Side-chain preferences of a minibinder against an HPt domain-containing protein

The target is an HPt domain-containing protein from Eubacteriales.

Target sequence: MNQEIKEELSAAGVNMKEALERLMNNEMLLERLLIKFKADKNFEGLEKALGEQKYEEAFHCAHTLKGVAGNLGMEKLMEADIVVVEKLRSQNYDGIETDMEAVRNAYTSVMDVIQKIG

Starting minibinder sequence: SKEEEREILRTIRYIIKKGYDFAYYLLKMIVDDVLDRKEEFSEEFLKEVLRLFNKYLEDQANQ

Structure prediction before any mutation:
């Protein structure tokens, strides 16, 4: 994984130092797990479930997305997602559409970079 | 490759030794990736990955 991609991931809210340290600085493995994230369905499922007002399904998607994002050092995405997770947990949906805008922006930012990884 | 297998095993042992609160989920992501690509790896490597993960799970259950 080249330096330009690492810088773009950092700009998209990934804590590259921590993500690498968790994996013994195994860049190949981090790159592979990021490529695997291309197939993640939790963001899509979260948006769909919220649009259909299926709040238990939405909670599952958001909670799983938080875990995956946290594991990969995607701090901006994880922090935005936590707000949604807690609103779903408390069954208080006020402003959740605005919170989802933050999730979508963070998700799109990191995914745009990941698409450039082979 | 044998080099990739060695690096993955070292990374797994490292994560287990560090004892991160999130270690289970990180190890599971690694194991799932290995199993998704199992045809790329030797049988001996696959057995060792699973042995390490199962040992980790047993150790967590006994705490």
């Amino acid at each position: 994984m080249n330096q330009e991609i690492k810088e773009e991931l950092s700009a998209a809210g990934v804590n590259m130092k921590e993500a690498l340290e968790r994996l013994m600085n195994n860049e190949m493995l981090l790159e592979r797990l990021l490529i695997k994230f291309k197939a993640d369905k939790n963001f899509e499922g979260l948006e769909k479930a919220l649009g259909e007002q299926k709040y238990e399904e939405a909670f599952h998607c958001a909670h799983t997305l938080k875990g995956v994002a946290g594991n990969l050092g995607m701090e901006k995405l994880m922090e935005a997602d936590i707000v949604v997770v807690e609103k779903l947990r408390s069954q208080n949906y006020d402003g959740i559409e605005t919170d989802m805008e933050a999730v979508r922006n963070a998700y799109t930012s990191v995914m745009d970079v990941i698409q450039k990884i082979g | 490759s044998k080099e990739e297998e060695r690096e993955i095993l070292r990374t797994i042992r490292y994560i287990i030794k560090k004892g991160y609160d999130f270690a289970y989920y990180l190890l599971k992501m690694i194991v799932d990736d290995v199993l998704d690509r199992k045809e790329e790896f030797s049988e001996e490597f696959l057995k060792e990955v699973l042995r390490l993960f199962n040992k980790y799970l047993e150790d967590q259950a006994n705490q």

Every structure and binding outcome described here comes from computation rather than experiment.

(1) With L26K in place, the target is predicted to be engaged far worse than by the starting design, which remains the template, the best design so far. Leu26, in the binder's second helix, rests against target Arg22 and Leu23, whereas the lysine variant cannot be placed reliably. A positive charge probably suits neither the hydrophobic leucine nor the like-charged arginine.

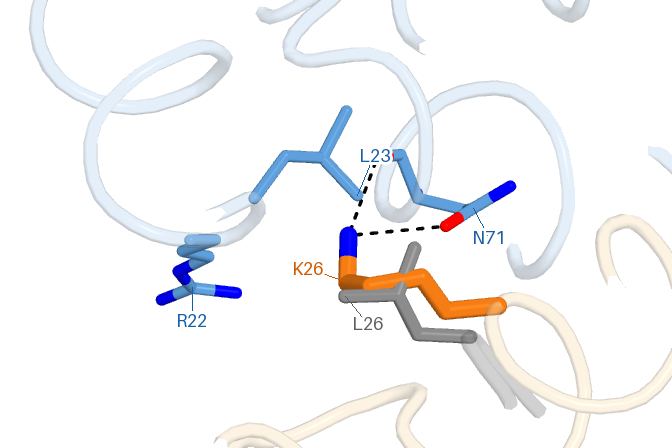
L26K, with the old side chain in gray, the new one in orange, and target Arg22, Leu23 and Asn71 in blue. Throughout, dashed lines are the polar contacts of just the one model drawn; the text counts only contacts that most of the models share.

(2) Following Y14H, the binder is expected to bind more tightly. In the first helix, histidine keeps tyrosine's contact with target Met24 but loses its hydrogen bond to the target's Glu21 backbone. Meanwhile, Phe22 in the binder's loop leaves target Arg22 for His63 and Gly67, and its backbone bonds to Asn71. This rearrangement may outweigh the lost contacts. Y14H enters the template.

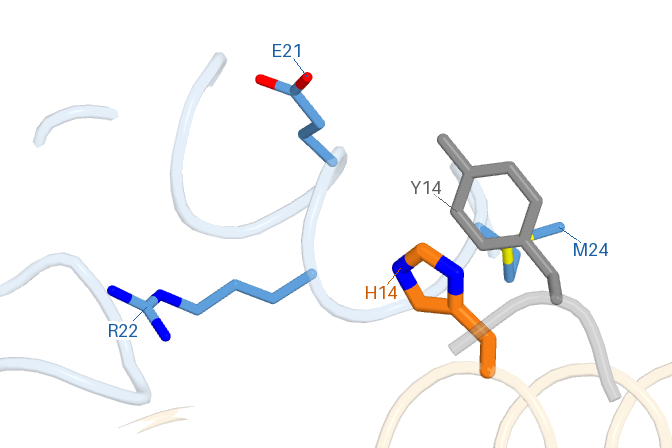
Y14H beside target Glu21, Arg22 and Met24.

(3) With H14F/D32G, the binder's modelled hold on the target loosens, and neither mutation is kept. Phe14 still meets target Met24, and binder position 32 only grazes Lys36 before and after. However, binder Phe22 returns to target Arg22, and binder Tyr25 loses Thr64. Either the loss of histidine's polar ring or a flexible glycine in the second helix could be responsible.

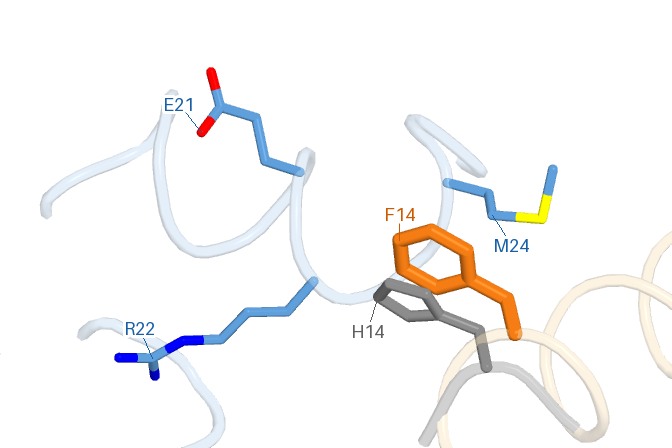
H14F with target Glu21, Arg22 and Met24.

(4) With E4R/T11M in place, predicted engagement is far worse than for the template, which is retained. Binder Glu4 has no steady partner, but arginine here brings a like charge near target Arg32. Met11 keeps threonine's contacts with target Leu23 and Leu29 and adds Met24, at the cost of a hydrogen bond to the Leu23 backbone. Repulsion and methionine's length are both plausible causes.

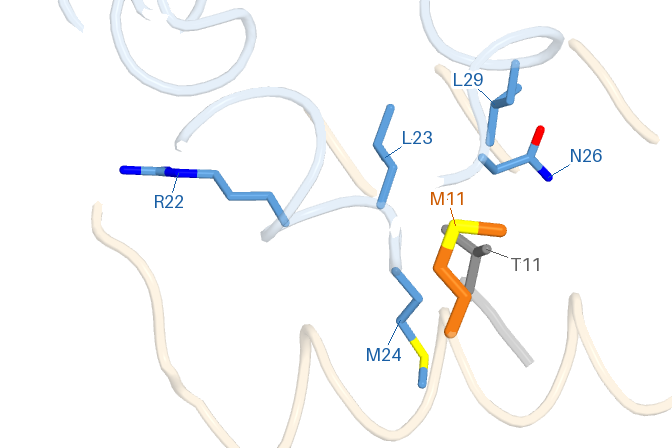
T11M among target Leu23, Met24, Asn26 and Leu29.

(5) Following F22T/R37Y, the binder is predicted to bind much less tightly, so the pair is discarded. In the loop, Thr22 hydrogen-bonds to target Asn71 but gives up His63 and Gly67. In the second helix, Arg37 lies against target Arg32 despite their like charges, whereas tyrosine scarcely reaches it. Lost packing at either site may explain the decline.

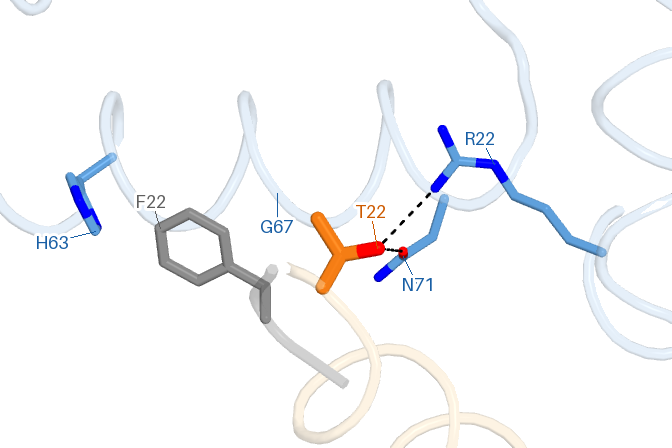
F22T near target Arg22, His63, Gly67 and Asn71.

(6) With F22D/D36E, the computed hold is essentially unchanged, and the template stands. Binder Asp22 loses target His63 but preserves the Gly67 contact and the backbone hydrogen bond to Asn71. Binder Glu36, like the aspartate it replaces, forms a salt bridge with target Lys36. The loop therefore seems able to manage without an aromatic ring at position 22.

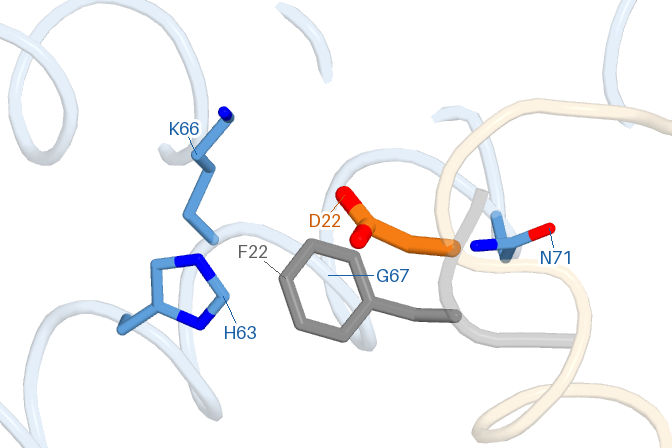
F22D facing target His63, Lys66, Gly67 and Asn71.

(7) With T11I/D33Y in place, the target is engaged about as well in the model, and the pair is not adopted. Binder Ile11 trades the hydrogen bond to the target's Leu23 backbone for added contact with Met24 and Asn26. Binder Tyr33 gains target Leu29 but leaves Lys36, and a hydrogen bond replaces the salt bridge to Arg32. A gain at one position could be masking a loss at the other.

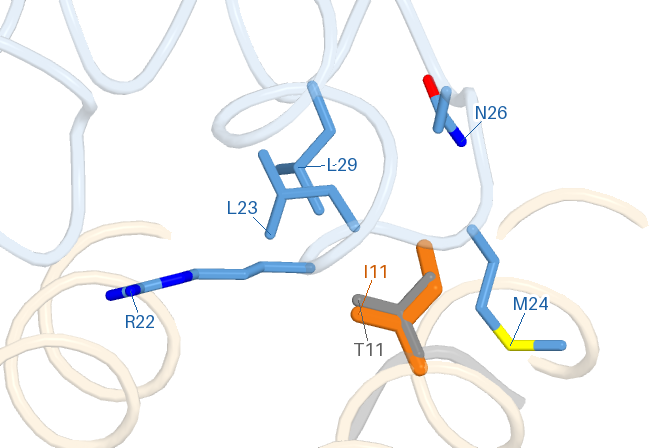
T11I among target Leu23, Met24, Asn26 and Leu29.

(8) Following F22Y, the binder is expected to bind about as tightly as the template, which keeps Phe22. Tyrosine retains the contacts with target His63, Gly67 and Asn71 and adds a hydrogen bond to Lys66. Elsewhere, binder Arg10 and Asp33 lose their packing against target Met24 and Lys36, respectively, perhaps offsetting the new bond.

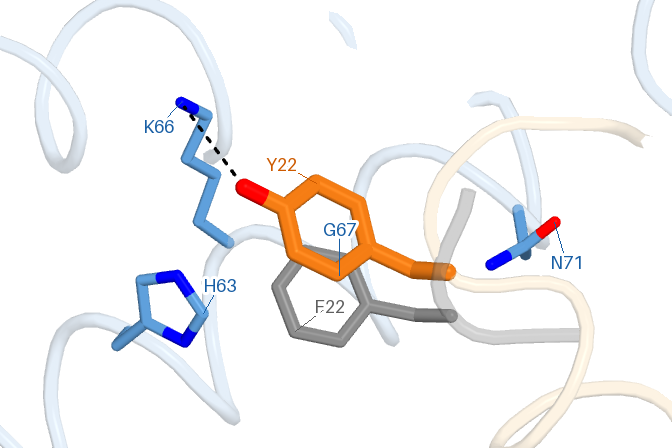
F22Y alongside target His63, Lys66, Gly67 and Asn71.

(9) With E7D, the predicted hold tightens, and the mutation is carried forward. This first-helix residue keeps its negative charge and shortens by one methylene group. Both side chains only brush target Asn26, so the contacts do not explain the improvement.

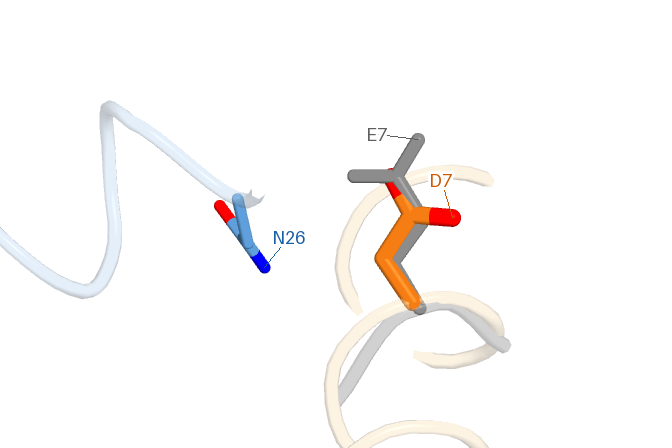
E7D next to target Asn26.

(10) With D7T in place, the target is predicted to be engaged less well, and Asp7 stays. Threonine sits more fully against target Asn26, but binder Thr11, one helical turn away, loses its hydrogen bond to the target's Leu23 backbone. That loss, or removal of the charge, may cost more than the closer contact provides.

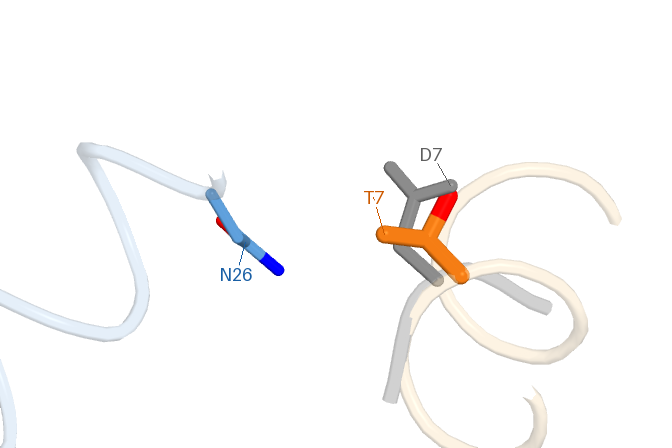
D7T next to target Asn26.

(11) Following L26V/I30A, much weaker binding is expected, and the template is unchanged. Both mutations shrink hydrophobic side chains on the second helix. Val26 keeps target Asn71 but no longer reaches Leu23, while Ala30 loses target Leu29 and hardly meets Leu33. Together they probably leave this leucine-rich surface poorly covered, although their separate shares are unknown.

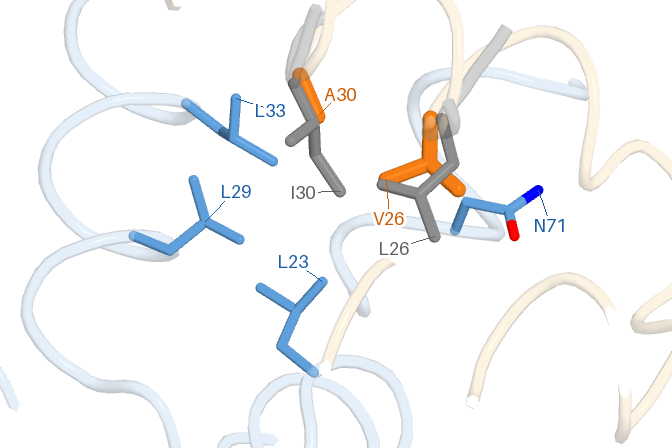
L26V/I30A opposite target Leu23, Leu29, Leu33 and Asn71.

(12) With H14E, the modelled hold loosens, so histidine is retained. In the current template, His14 lies against both target Arg22 and Met24. Glutamate keeps only Met24, even though its charge complements arginine. The flat, polar imidazole ring may fit this site better than a flexible acid, which could also be repelled by nearby target Glu21.

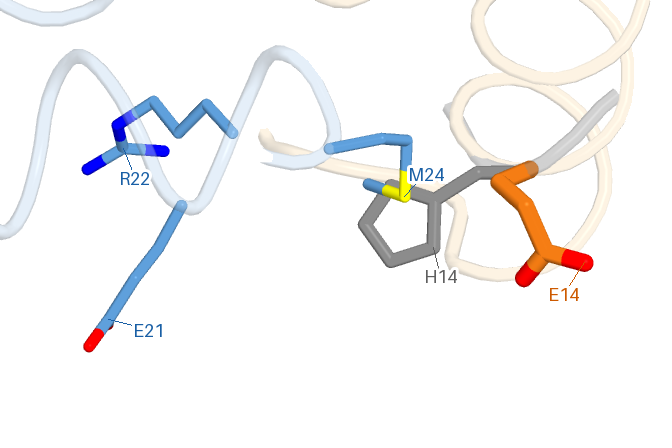
H14E beside target Glu21, Arg22 and Met24.

(13) With I15A/M29Q in place, computed engagement is far poorer, and both mutations are dropped. Ala15 loses isoleucine's light touch on target Arg22 and Leu23. Binder Met29 nestles against target Leu33 and Leu72, whereas glutamine only skims them, and binder Ile30 also loses Leu33. A polar amide is probably ill suited to this patch, though the truncation at position 15 may contribute.

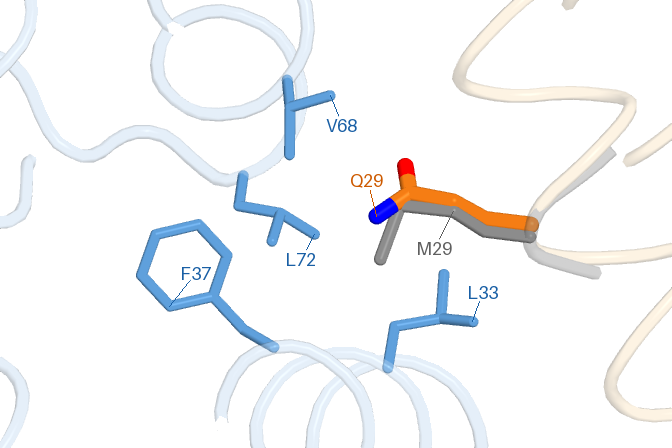
M29Q with target Leu33, Phe37, Val68 and Leu72.

(14) Following T11I/D21E, the binder is predicted to bind more tightly, and both mutations join the template. Ile11 again gives up threonine's hydrogen bond and covers target Met24 and Asn26 as well as Leu23 and Leu29. Loop position 21 has only marginal contact with target Arg22 and Asn71 as either acid. Broader packing by the branched, hydrophobic isoleucine is a plausible explanation, but no variant separates it from D21E.

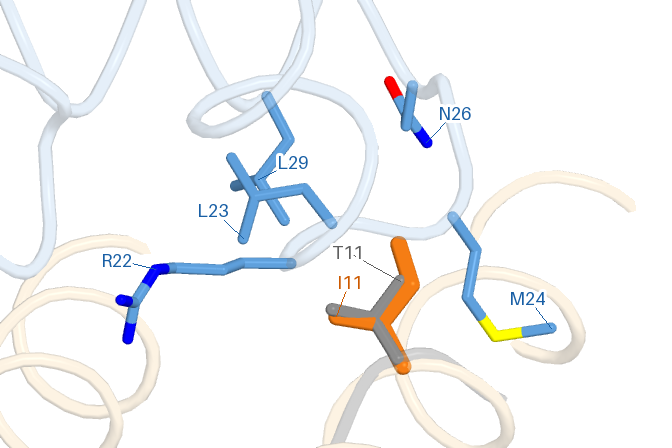
T11I with target Arg22, Leu23, Met24, Asn26 and Leu29.

(15) With I15F/F22R, the predicted hold loosens greatly, and the pair is rejected. Binder Arg22 preserves the loop's contacts and adds a hydrogen bond to target His63. The bulkier Phe15 presses against target Arg22 and Asn71, while binder Leu26 shifts from target Leu23 to Leu33 and Leu72. Binder His14 also loses a hydrogen bond that it makes in this template to the target's Glu21 backbone. Crowding may be responsible, as may the new positive charge near target Lys66.

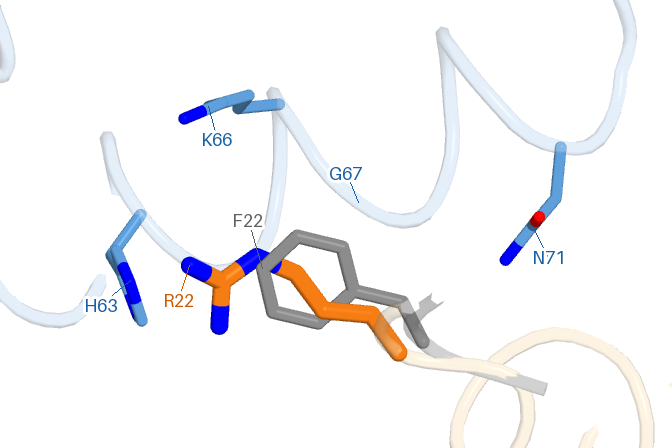
F22R facing target His63, Lys66, Gly67 and Asn71.

(16) With F22N/Y24E in place, the target is predicted to be engaged better, and this variant becomes the template. Binder Asn22 releases target His63 but keeps Gly67 and the backbone bond to Asn71. Binder position 24 has no stable partner as tyrosine or glutamate. The benefit may be indirect, since binder Arg10 and His14 gain contact with target Met24 and Arg22, respectively, and it cannot be assigned to either mutation alone.

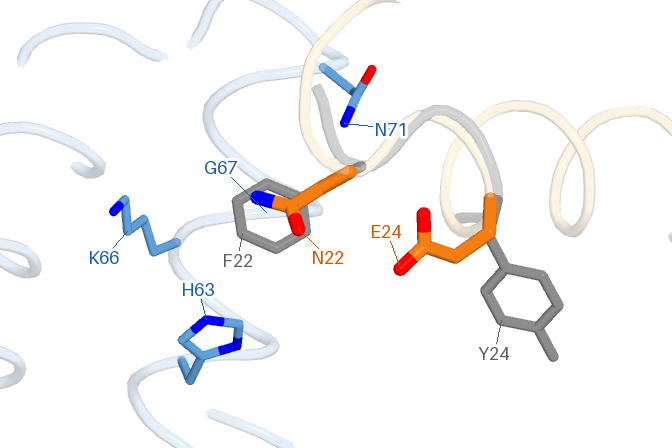
F22N/Y24E with target His63, Lys66, Gly67 and Asn71.

(17) Following I30F/D33E, the binder is expected to bind far less tightly, and the template is kept. Binder Glu33 retains aspartate's salt bridge to target Arg32 and adds one to Lys36. Binder Phe30, however, keeps target Leu29 while losing Leu33. The rigid ring may fit between these leucines less well than isoleucine, although a penalty from the longer acid cannot be excluded.

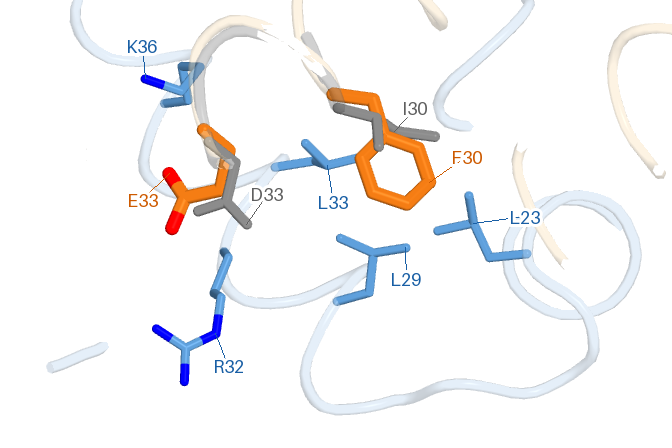
I30F/D33E opposite target Leu29, Arg32, Leu33 and Lys36.

(18) With E4R/D7N, the computed hold is about the same, and neither mutation is adopted. In this template, Glu4 forms a salt bridge with target Arg32, whereas arginine finds no lasting contact. Binder Asn7 turns a glancing contact with target Asn26 into a hydrogen bond. The two effects may cancel.

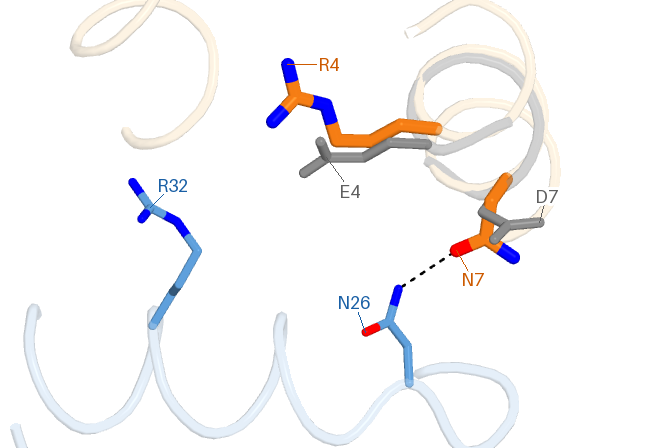
E4R/D7N near target Asn26 and Arg32.

The best design overall is variant 16, which carries E7D/T11I/Y14H/D21E/F22N/Y24E. It is predicted to bind far better than the starting design, and its interface is modelled with confidence.

Final sequence: SKEEERDILRIIRHIIKKGYENAEYLLKMIVDDVLDRKEEFSEEFLKEVLRLFNKYLEDQANQ

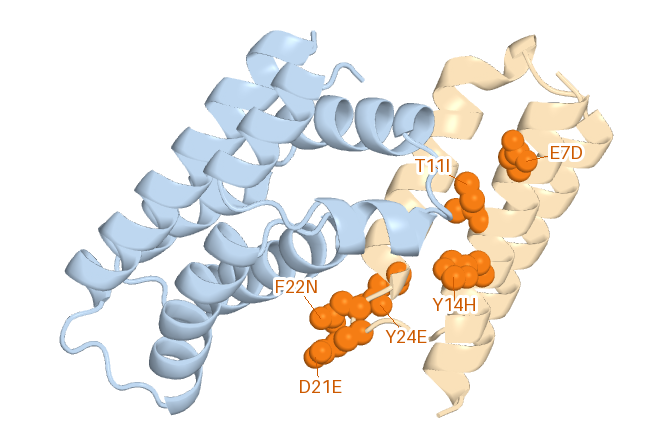
The final complex, with the target in pale blue, the binder in pale orange and the side chains that differ from the start as orange spheres.

The predictions favor a binder that covers the target's Leu23, Met24, Leu29, Leu33 and Leu72 with medium-sized hydrophobic side chains: Ile11 on the first helix, and Leu26, Met29 and Ile30 on the second. Beside this core, histidine is the preferred residue of those tried at binder position 14, against target Arg22 and Met24. Loop position 22 accepts aromatic or small polar residues, and the variants that fare well with these retain both target Gly67 and the backbone bond to Asn71. At the rim, binder Glu4, Asp33 and Asp36 supply negative charges for target Arg32 and Lys36, while aspartate is favored over glutamate or threonine at position 7 for reasons that remain unclear.

The predictions argue most directly against lysine at binder position 26. From paired mutations, they also caution against shrinking positions 26 and 30, making 29 polar, placing a ring at 30 or changing the size of Ile15. An added hydrogen bond or salt bridge does not reliably improve predicted binding, particularly when the hydrophobic core is disturbed.